Researcher: The target is a 4'-phosphopantetheinyl transferase domain-containing protein from Oomycota, possibly just one domain of it, and the binder is a nanobody.

Target sequence: MAPRVFGVGVDVALVSRFERSFARFGERLLRRAFHPTEIAEFYARPSAERATFLASRWAVKEATFKAFQRYRVPFPEIHAVRRGLERPAVPTALPVTEHSKALRLQFSGETEALAKRLRLVEPHVSISHDGDYAVAYVLLQQEVDGELSETMTS

Starting nanobody: EVQLVESGGGLVQPGGSLRLSCTTSTSSKTILAMGWYRQAPGKQRELVASITDTGEKYYADSMKGRFTISRDNARNTVFLEMNNLTTEDTAVYYCNAILLDRGGRLSQYWGQGTQVTVSS

This is the structural model for those sequences.
Amino acid sequence: MAPRVFGVGVDVALVSRFERSFARFGERLLRRAFHPTEIAEFYARPSAERATFLASRWAVKEATFKAFQRYRVPFPEIHAVRRGLERPAVPTALPVTEHSKALRLQFSGETEALAKRLRLVEPHVSISHDGDYAVAYVLLQQEVDGELSETMTS
Amino acid sequence: EVQLVESGGGLVQPGGSLRLSCTTSTSSKTILAMGWYRQAPGKQRELVASITDTGEKYYADSMKGRFTISRDNARNTVFLEMNNLTTEDTAVYYCNAILLDRGGRLSQYWGQGTQVTVSS
């Protein structure tokens, strides 16, 4: 079985917008739009990094929302965590980063249940930022059981 | 009730080392992050280091390479190893914990602070 692309999303967020929004709304912004794990990470970070963190995670939520296409998933049920990357298995003469982490998308609540029913597998997320901009790209993949479509009769 | 108990501060000579410890007690809340802040006289409280329940660590830039944070999840205890201390590290060090209650409400808690003094 091979997964197919279910949806893709990209979003750009302004860091300065989130600096102003947090100054204005404080914890209400966090509680309404962010997962409790993200809120904890926000406070765990040095204050100088916090606006960039909010902008980047908002871009992830917007990109994810776009990638879900017709399903309207709530932002607090979407978050990203860092996971250690597996050691490269393919030999190469090229340099390899020895210990690295990558962001991985996680769902909670009804979004998690929906993702399981849709058989979404290995969702990917990438973030970049430069100056006042944070960009996120999200790829959702769906496991397709071609064997079931022809050989399984109800 | 949430309580944070710090230990390990004291007086040390420049170049020396200290290990701070903080235990968070709670019967009903989930600990999402713990860490250390410090405040020197006339300065604002600043983050030193923090660690999340998934093991992600954060350091202020000036502490990288000299300070190490770690956590014993079974005992809800966070440790700060401070090496190669200078007089600029003299401050009150406060334990911080970020907890989630069963209703989904997130709160921060602070210890009483422990004095670290670096002096020859």
């Amino acid at each position: 079985m091979a997964p197919r692309v279910f949806g893709v999303g990209v979003d750009v967020a302004l860091v300065s917008r989130f600096e102003r929004s947090f100054a204005r709304f404080g914890e209400r912004l966090l509680r309404r739009a962010f997962h409790p794990t993200e809120i904890a990470e926000f406070y765990a970070r040095p204050s100088a990094e916090r606006a960039t963190f909010l902008a980047s995670r908002w871009a992830v939520k917007e990109a994810t929302f776009k990638a879900f296409q017709r399903y309207r998933v709530p932002f607090p049920e979407i978050h990203a965590v860092r996971r250690g990357l597996e050691r490269p298995a393919v030999p190469t003469a090229l340099p390899v980063t020895e210990h690295s982490k990558a962001l991985r998308l996680q769902f909670s609540g009804e979004t998690e249940a929906l993702a399981k029913r849709l058989r979404l597998v290995e969702p990917h997320v990438s973030i970049s930022h430069d100056g006042d901009y944070a960009v996120a790209y999200v790829l959702l993949q769906q496991e397709v059981d071609g064997e079931l479509s022809e050989t399984m009769t109800s | 009730e949430v309580q944070l108990v710090e230990s390990g501060g004291g007086l040390v000579q420049p170049g020396g080392s200290l290990r701070l410890s903080c235990t968070t007690s709670t019967s009903s809340k989930t600990i999402l992050a713990m860490g250390w802040y410090r405040q020197a006289p006339g300065k604002q409280r600043e983050l030193v280091a923090s660690i999340t329940d998934t093991g992600e660590k954060y350091y202020a830039d000036s502490m990288k390479g000299r300070f190490t944070i770690s956590r014993d999840n079974a005992r809800n205890t966070v440790f700060l190893e401070m090496n190669n201390l200078t007089t600029e590290d003299t401050a009150v060090y406060y334990c911080n914990a970020i907890l989630l209650d069963r209703g989904g409400r997130l709160s921060q808690y602070w210890g009483q602070g422990t004095q670290v003094t670096v002096s020859s």

Where is the site?

Modeller: It is mainly a helical surface, formed by target P36, T37, I39, A40, E41, Y43, A44 and E49, with R45 and P46 in a loop and R82 and K101 on strands. Both chains are numbered sequentially, without an antibody scheme. All the complexes are models, so structures and binding outcomes are computed rather than measured.

Researcher: Each variant is compared with the template, the best design so far, and mutations always refer to the binder. What does A33→V + R105→D do?

Modeller: It is a poorer predicted binder. In CDR1, A33 only grazes target A40 and A44, while R105 in CDR3 has no lasting contact. The variant cannot be placed reliably, so contacts don't explain the loss, and neither mutation is kept.

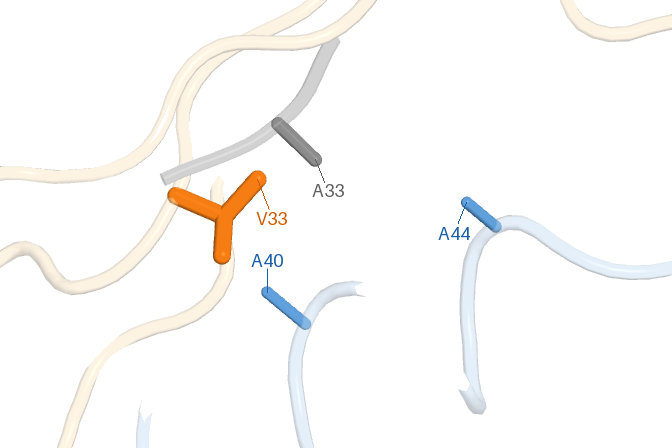
A33→V beside target A40 and A44, with the old side chain gray, the new one orange and target residues blue. In every panel, a dashed line is a polar contact in that particular model; the discussion ignores those that don't recur across predictions.

Researcher: And L32→V + Y59→L?

Modeller: That gives a much poorer predicted binder, with no dependable pose. L32 in CDR1 rests against target P36 and A40, whereas Y59 in CDR2 just brushes P46. The shorter valine may fall short of that nonpolar patch, though its effect isn't isolated.

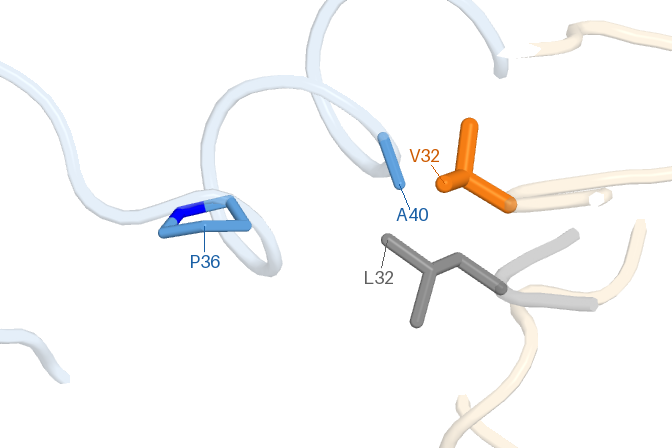
L32→V with target P36 and A40.

Researcher: What about R105→V + L106→I?

Modeller: The predicted binder is poorer, and its placement uncertain. R105 has no steady partner, but L106 in CDR3 lies against target I39. Isoleucine branches closer to the backbone and may fit there less well.

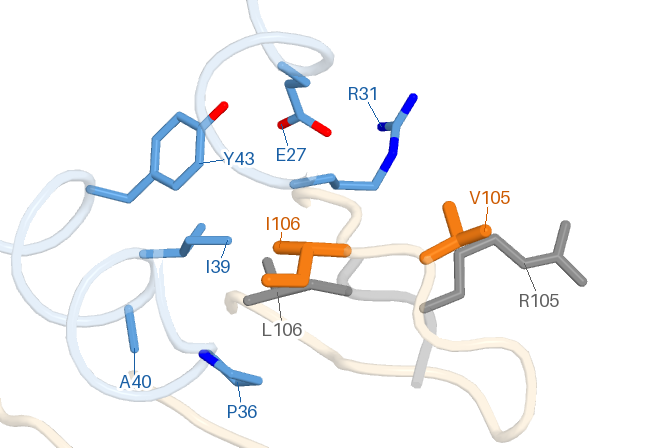
R105→V + L106→I near target P36, I39, A40 and Y43.

Researcher: How does L100→I + R105→Y fare?

Modeller: It is a far poorer predicted binder. L100 in CDR3 covers target P36, and the variant has no trustworthy pose. Leucine's shape could matter, but so could R105, which may contribute indirectly despite its lack of contacts.

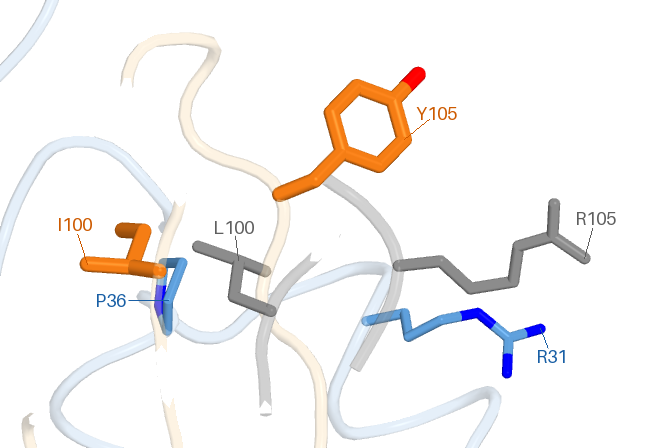
L100→I + R105→Y with target R31 and P36.

Researcher: And L32→I + S50→R?

Modeller: A much poorer predicted binder, with no settled position on the target. Besides reshaping the side chain on target P36 and A40, it replaces S50 in CDR2, which sits against target A44 and hydrogen-bonds to its backbone. Arginine is plausibly too large for such a close approach.

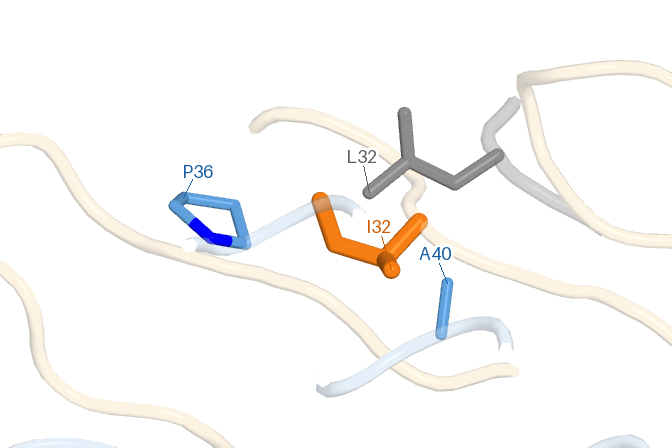
L32→I with target P36 and A40.

Researcher: What happens with T54→D + Y59→S?

Modeller: This is a better predicted binder, and it becomes the template. T54 in CDR2 has no stable contact, but D54 forms a salt bridge with target R82. Position 59 skims target P46 either way, so the new charge pair is the likelier cause.

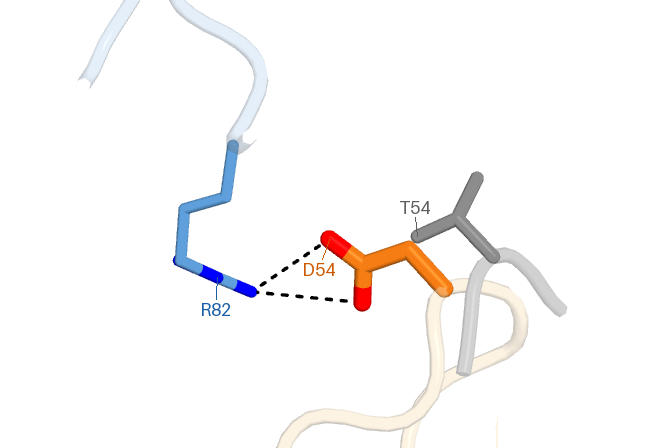
T54→D with target R82.

Researcher: And D54→T + G103→S?

Modeller: That makes a poorer predicted binder, so D54 stays. The neutral threonine loses the bridge to target R82 and only brushes K101. Position 103 in CDR3 has no steady contact before or after, which supports the value of the acid without strictly isolating it.

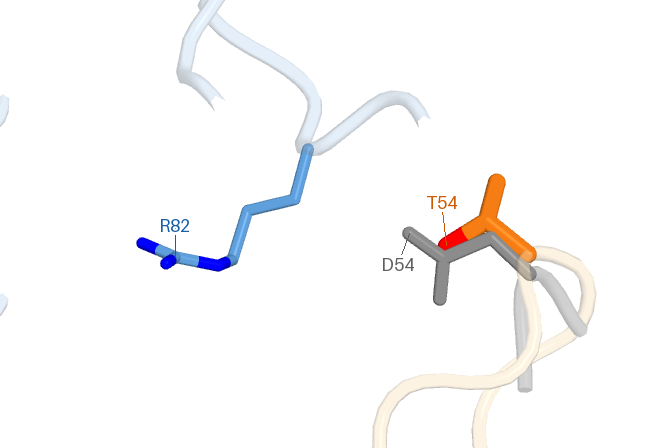
D54→T with target R82.

Researcher: What about E56→D + Y58→L in CDR2?

Modeller: The result is a far poorer predicted binder that cannot be positioned with confidence. In the template, E56 leans on target R82 and forms a salt bridge with it. Y58 hydrogen-bonds to target E41 and R45 and lies across E41, A44 and R45. Aspartate has less reach, and leucine has neither ring nor hydroxyl, so either could hurt.

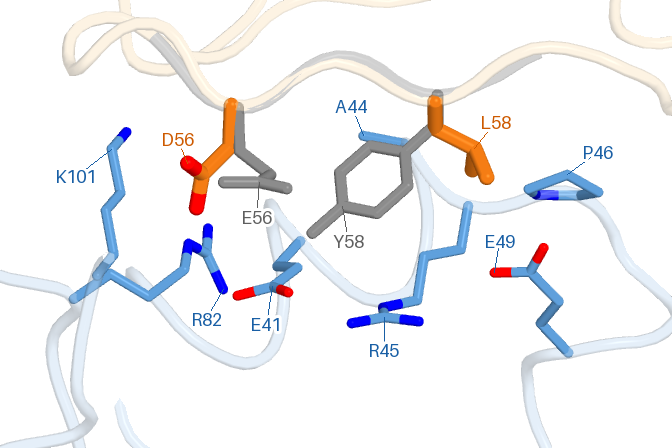
E56→D + Y58→L overlaid on the template's pose, near target E41, A44, R45 and R82.

Researcher: And D54→N + Y58→L?

Modeller: It too is a much poorer predicted binder, without a reliable pose. Asparagine lacks the charge that pairs with target R82, and leucine cannot make the tyrosine's hydrogen bonds to target E41 and R45. Their separate costs are unknown.

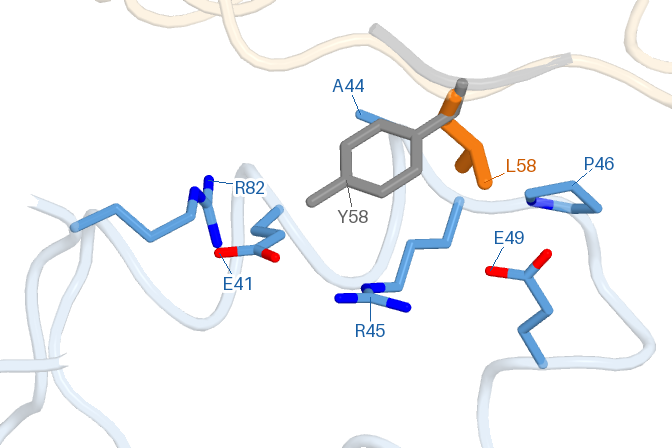
Y58→L overlaid on the template's pose, near target E41, A44 and R45.

Researcher: How about S50→Y + Y58→W?

Modeller: The predicted binder is far poorer, and its pose unresolved. A ring at 50 may crowd target A44, where serine fits closely. Tryptophan keeps 58 aromatic, but its different shape may not reproduce the bonds to target E41 and R45.

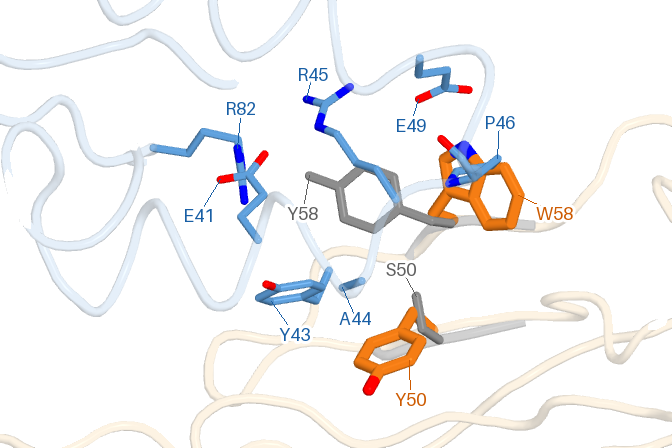
S50→Y + Y58→W overlaid on the template's pose, near target E41, A44 and R45.

Researcher: What does L32→F + L106→F give?

Modeller: A much poorer predicted binder. In this template, L32 meets target T37 and A40, and L106 meets P36 and I39. The variant has no credible placement, perhaps because rigid rings are too bulky at one or both spots, despite being nonpolar.

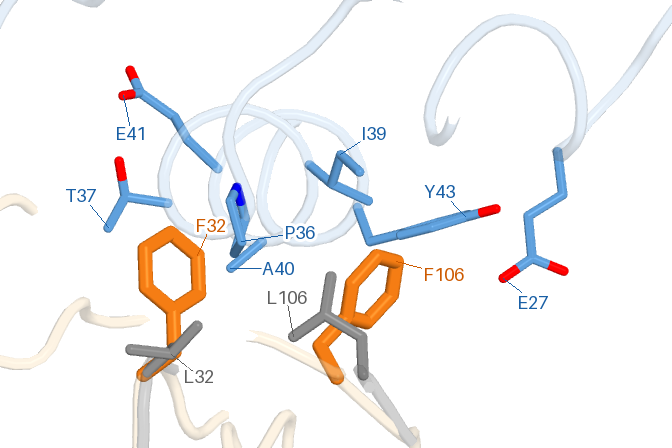
L32→F + L106→F overlaid on the template's pose, near target P36, T37, I39 and A40.

Researcher: And T52→E + L106→D?

Modeller: That is a far poorer predicted binder, with no clear pose. T52 in CDR2 lightly touches target E41, A44 and R82, so glutamate could meet repulsion as well as attraction. Aspartate at 106 would put a charge against nonpolar target P36 and I39, which is usually costly.

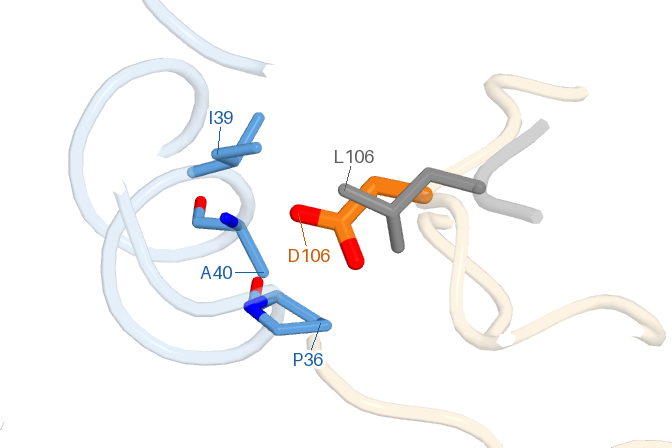
L106→D overlaid on the template's pose, near target P36, I39 and A40.

Researcher: What about A33→V + Q108→F?

Modeller: The pair makes a better predicted binder and is carried into the template. V33 presses against target A40 and A44, which alanine hardly reaches. In CDR3, F108 settles on target Y43, which glutamine only grazes, while binder I98 loses its contact with that ring. Both mutations add nonpolar packing, so neither gets sole credit. This also suggests that R105→D is the trouble in the earlier pairing with V33, although the templates differ.

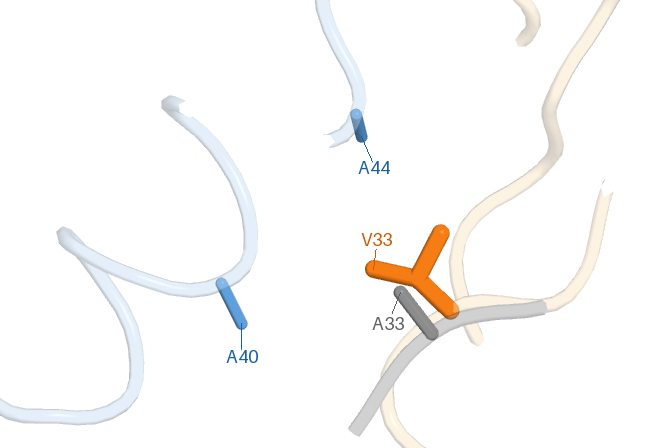
A33→V with target A40 and A44.

Researcher: And L32→D + Y58→K?

Modeller: It is a much poorer predicted binder, and the model cannot place it reliably. A charge replaces the leucine on target T37 and A40. Lysine might pair with target E41, but it could repel R45, and it lacks the flat ring that now also covers P46.

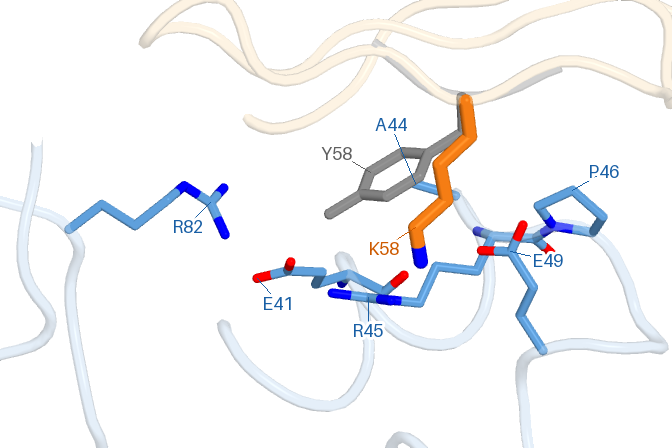
Y58→K overlaid on the template's pose, near target E41, A44, R45 and P46.

Researcher: How does S50→N + S59→Y compare?

Modeller: It comes out a better predicted binder, and both mutations join the template. Like serine, N50 lies against target A44 and hydrogen-bonds to its backbone. The restored Y59 still only skims target P46. The contacts are essentially unchanged and don't explain the gain.

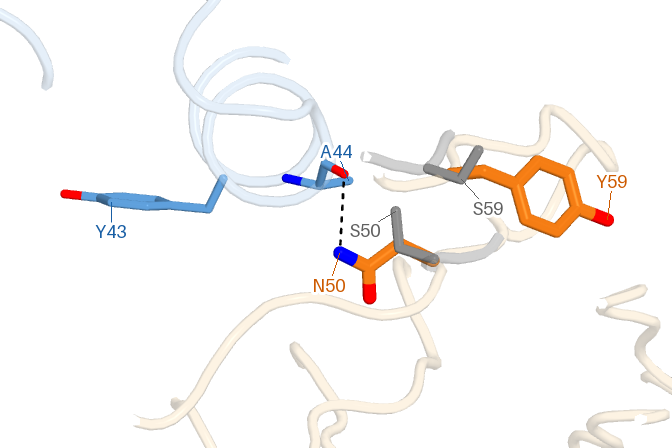
S50→N + S59→Y with target Y43 and A44.

Researcher: And Y58→F + L106→D?

Modeller: A far poorer predicted binder, with no dependable pose. Phenylalanine keeps the ring but drops the hydroxyl available to target E41 and R45. Aspartate replaces a leucine nestled against target P36, I39 and A40, so the loss can't be pinned on the hydroxyl.

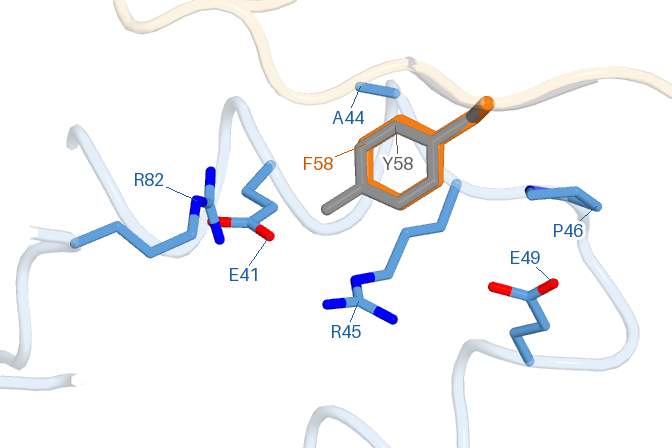
Y58→F overlaid on the template's pose, near target E41, A44, R45 and P46.

Researcher: What about Y59→H + I98→L?

Modeller: The predicted binder is much poorer, and its pose shifts. H59 loses the faint touch on target P46, and position 98 in CDR3 moves from target A40 to Y43. Binder L32 leaves target T37, and D54 loses its bridge to target R82 and its backbone hydrogen bond to K101. New contacts appear, binder T52 with target A40, E56 with K101 and Y58 with R82, but apparently don't compensate.

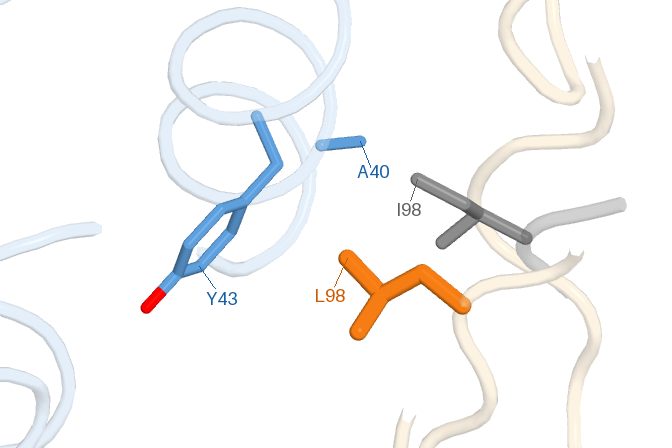
I98→L with target A40 and Y43.

Researcher: And E56→D + Y58→L on the current template?

Modeller: It is again a far poorer predicted binder, this time with a pose to inspect. L58 still rests on target A44 and R45, but loses the hydrogen bonds and the packing on E41 and P46. D56 forms salt bridges with target R45 and R82, yet sits near the like-charged E41. Binder D61 similarly approaches target E49, and D54 trades its salt bridge with R82 for a backbone hydrogen bond. Lost tyrosine contacts and charge repulsion probably both contribute.

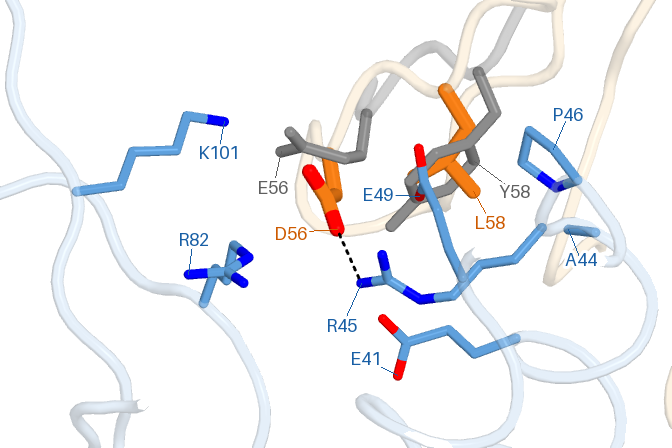
E56→D + Y58→L near target E41, A44, R45, P46, E49 and R82.

Researcher: Which design is best overall?

Modeller: The template carrying A33→V + S50→N + T54→D + Q108→F, with tyrosine back at 59. It is a far better predicted binder than the start, and its interface is modelled with confidence.

Final nanobody: EVQLVESGGGLVQPGGSLRLSCTTSTSSKTILVMGWYRQAPGKQRELVANITDDGEKYYADSMKGRFTISRDNARNTVFLEMNNLTTEDTAVYYCNAILLDRGGRLSFYWGQGTQVTVSS

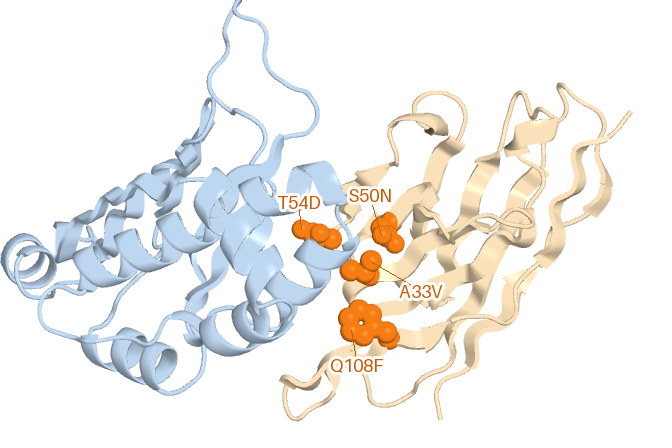
The final complex, with the target pale blue, the binder pale orange and side chains that differ from the start as orange spheres.

Researcher: So what does this target want from a binder?

Modeller: The predictions favor closely fitting nonpolar side chains along the helix: binder L32, V33, I98, L100 and L106 over target P36, T37, I39, A40 and A44, with F108 on Y43 and framework L47 on P46. They favor a compact hydrogen-bonding residue at 50, such as asparagine, for the backbone of target A44. Tyrosine at 58 supplies both a ring and hydrogen bonds at target E41 and R45, and the acids D54 and E56 complement target R82.

They disfavor charges or large rings at 32 and 106, bulk at 50, losing the acid at 54, and acids close to target E41 or E49. Every variant replacing L32, Y58, I98, L100, R105 or L106 is a poorer predicted binder, even with similar side chains. Because mutations come in pairs, these preferences are inferences rather than isolated effects.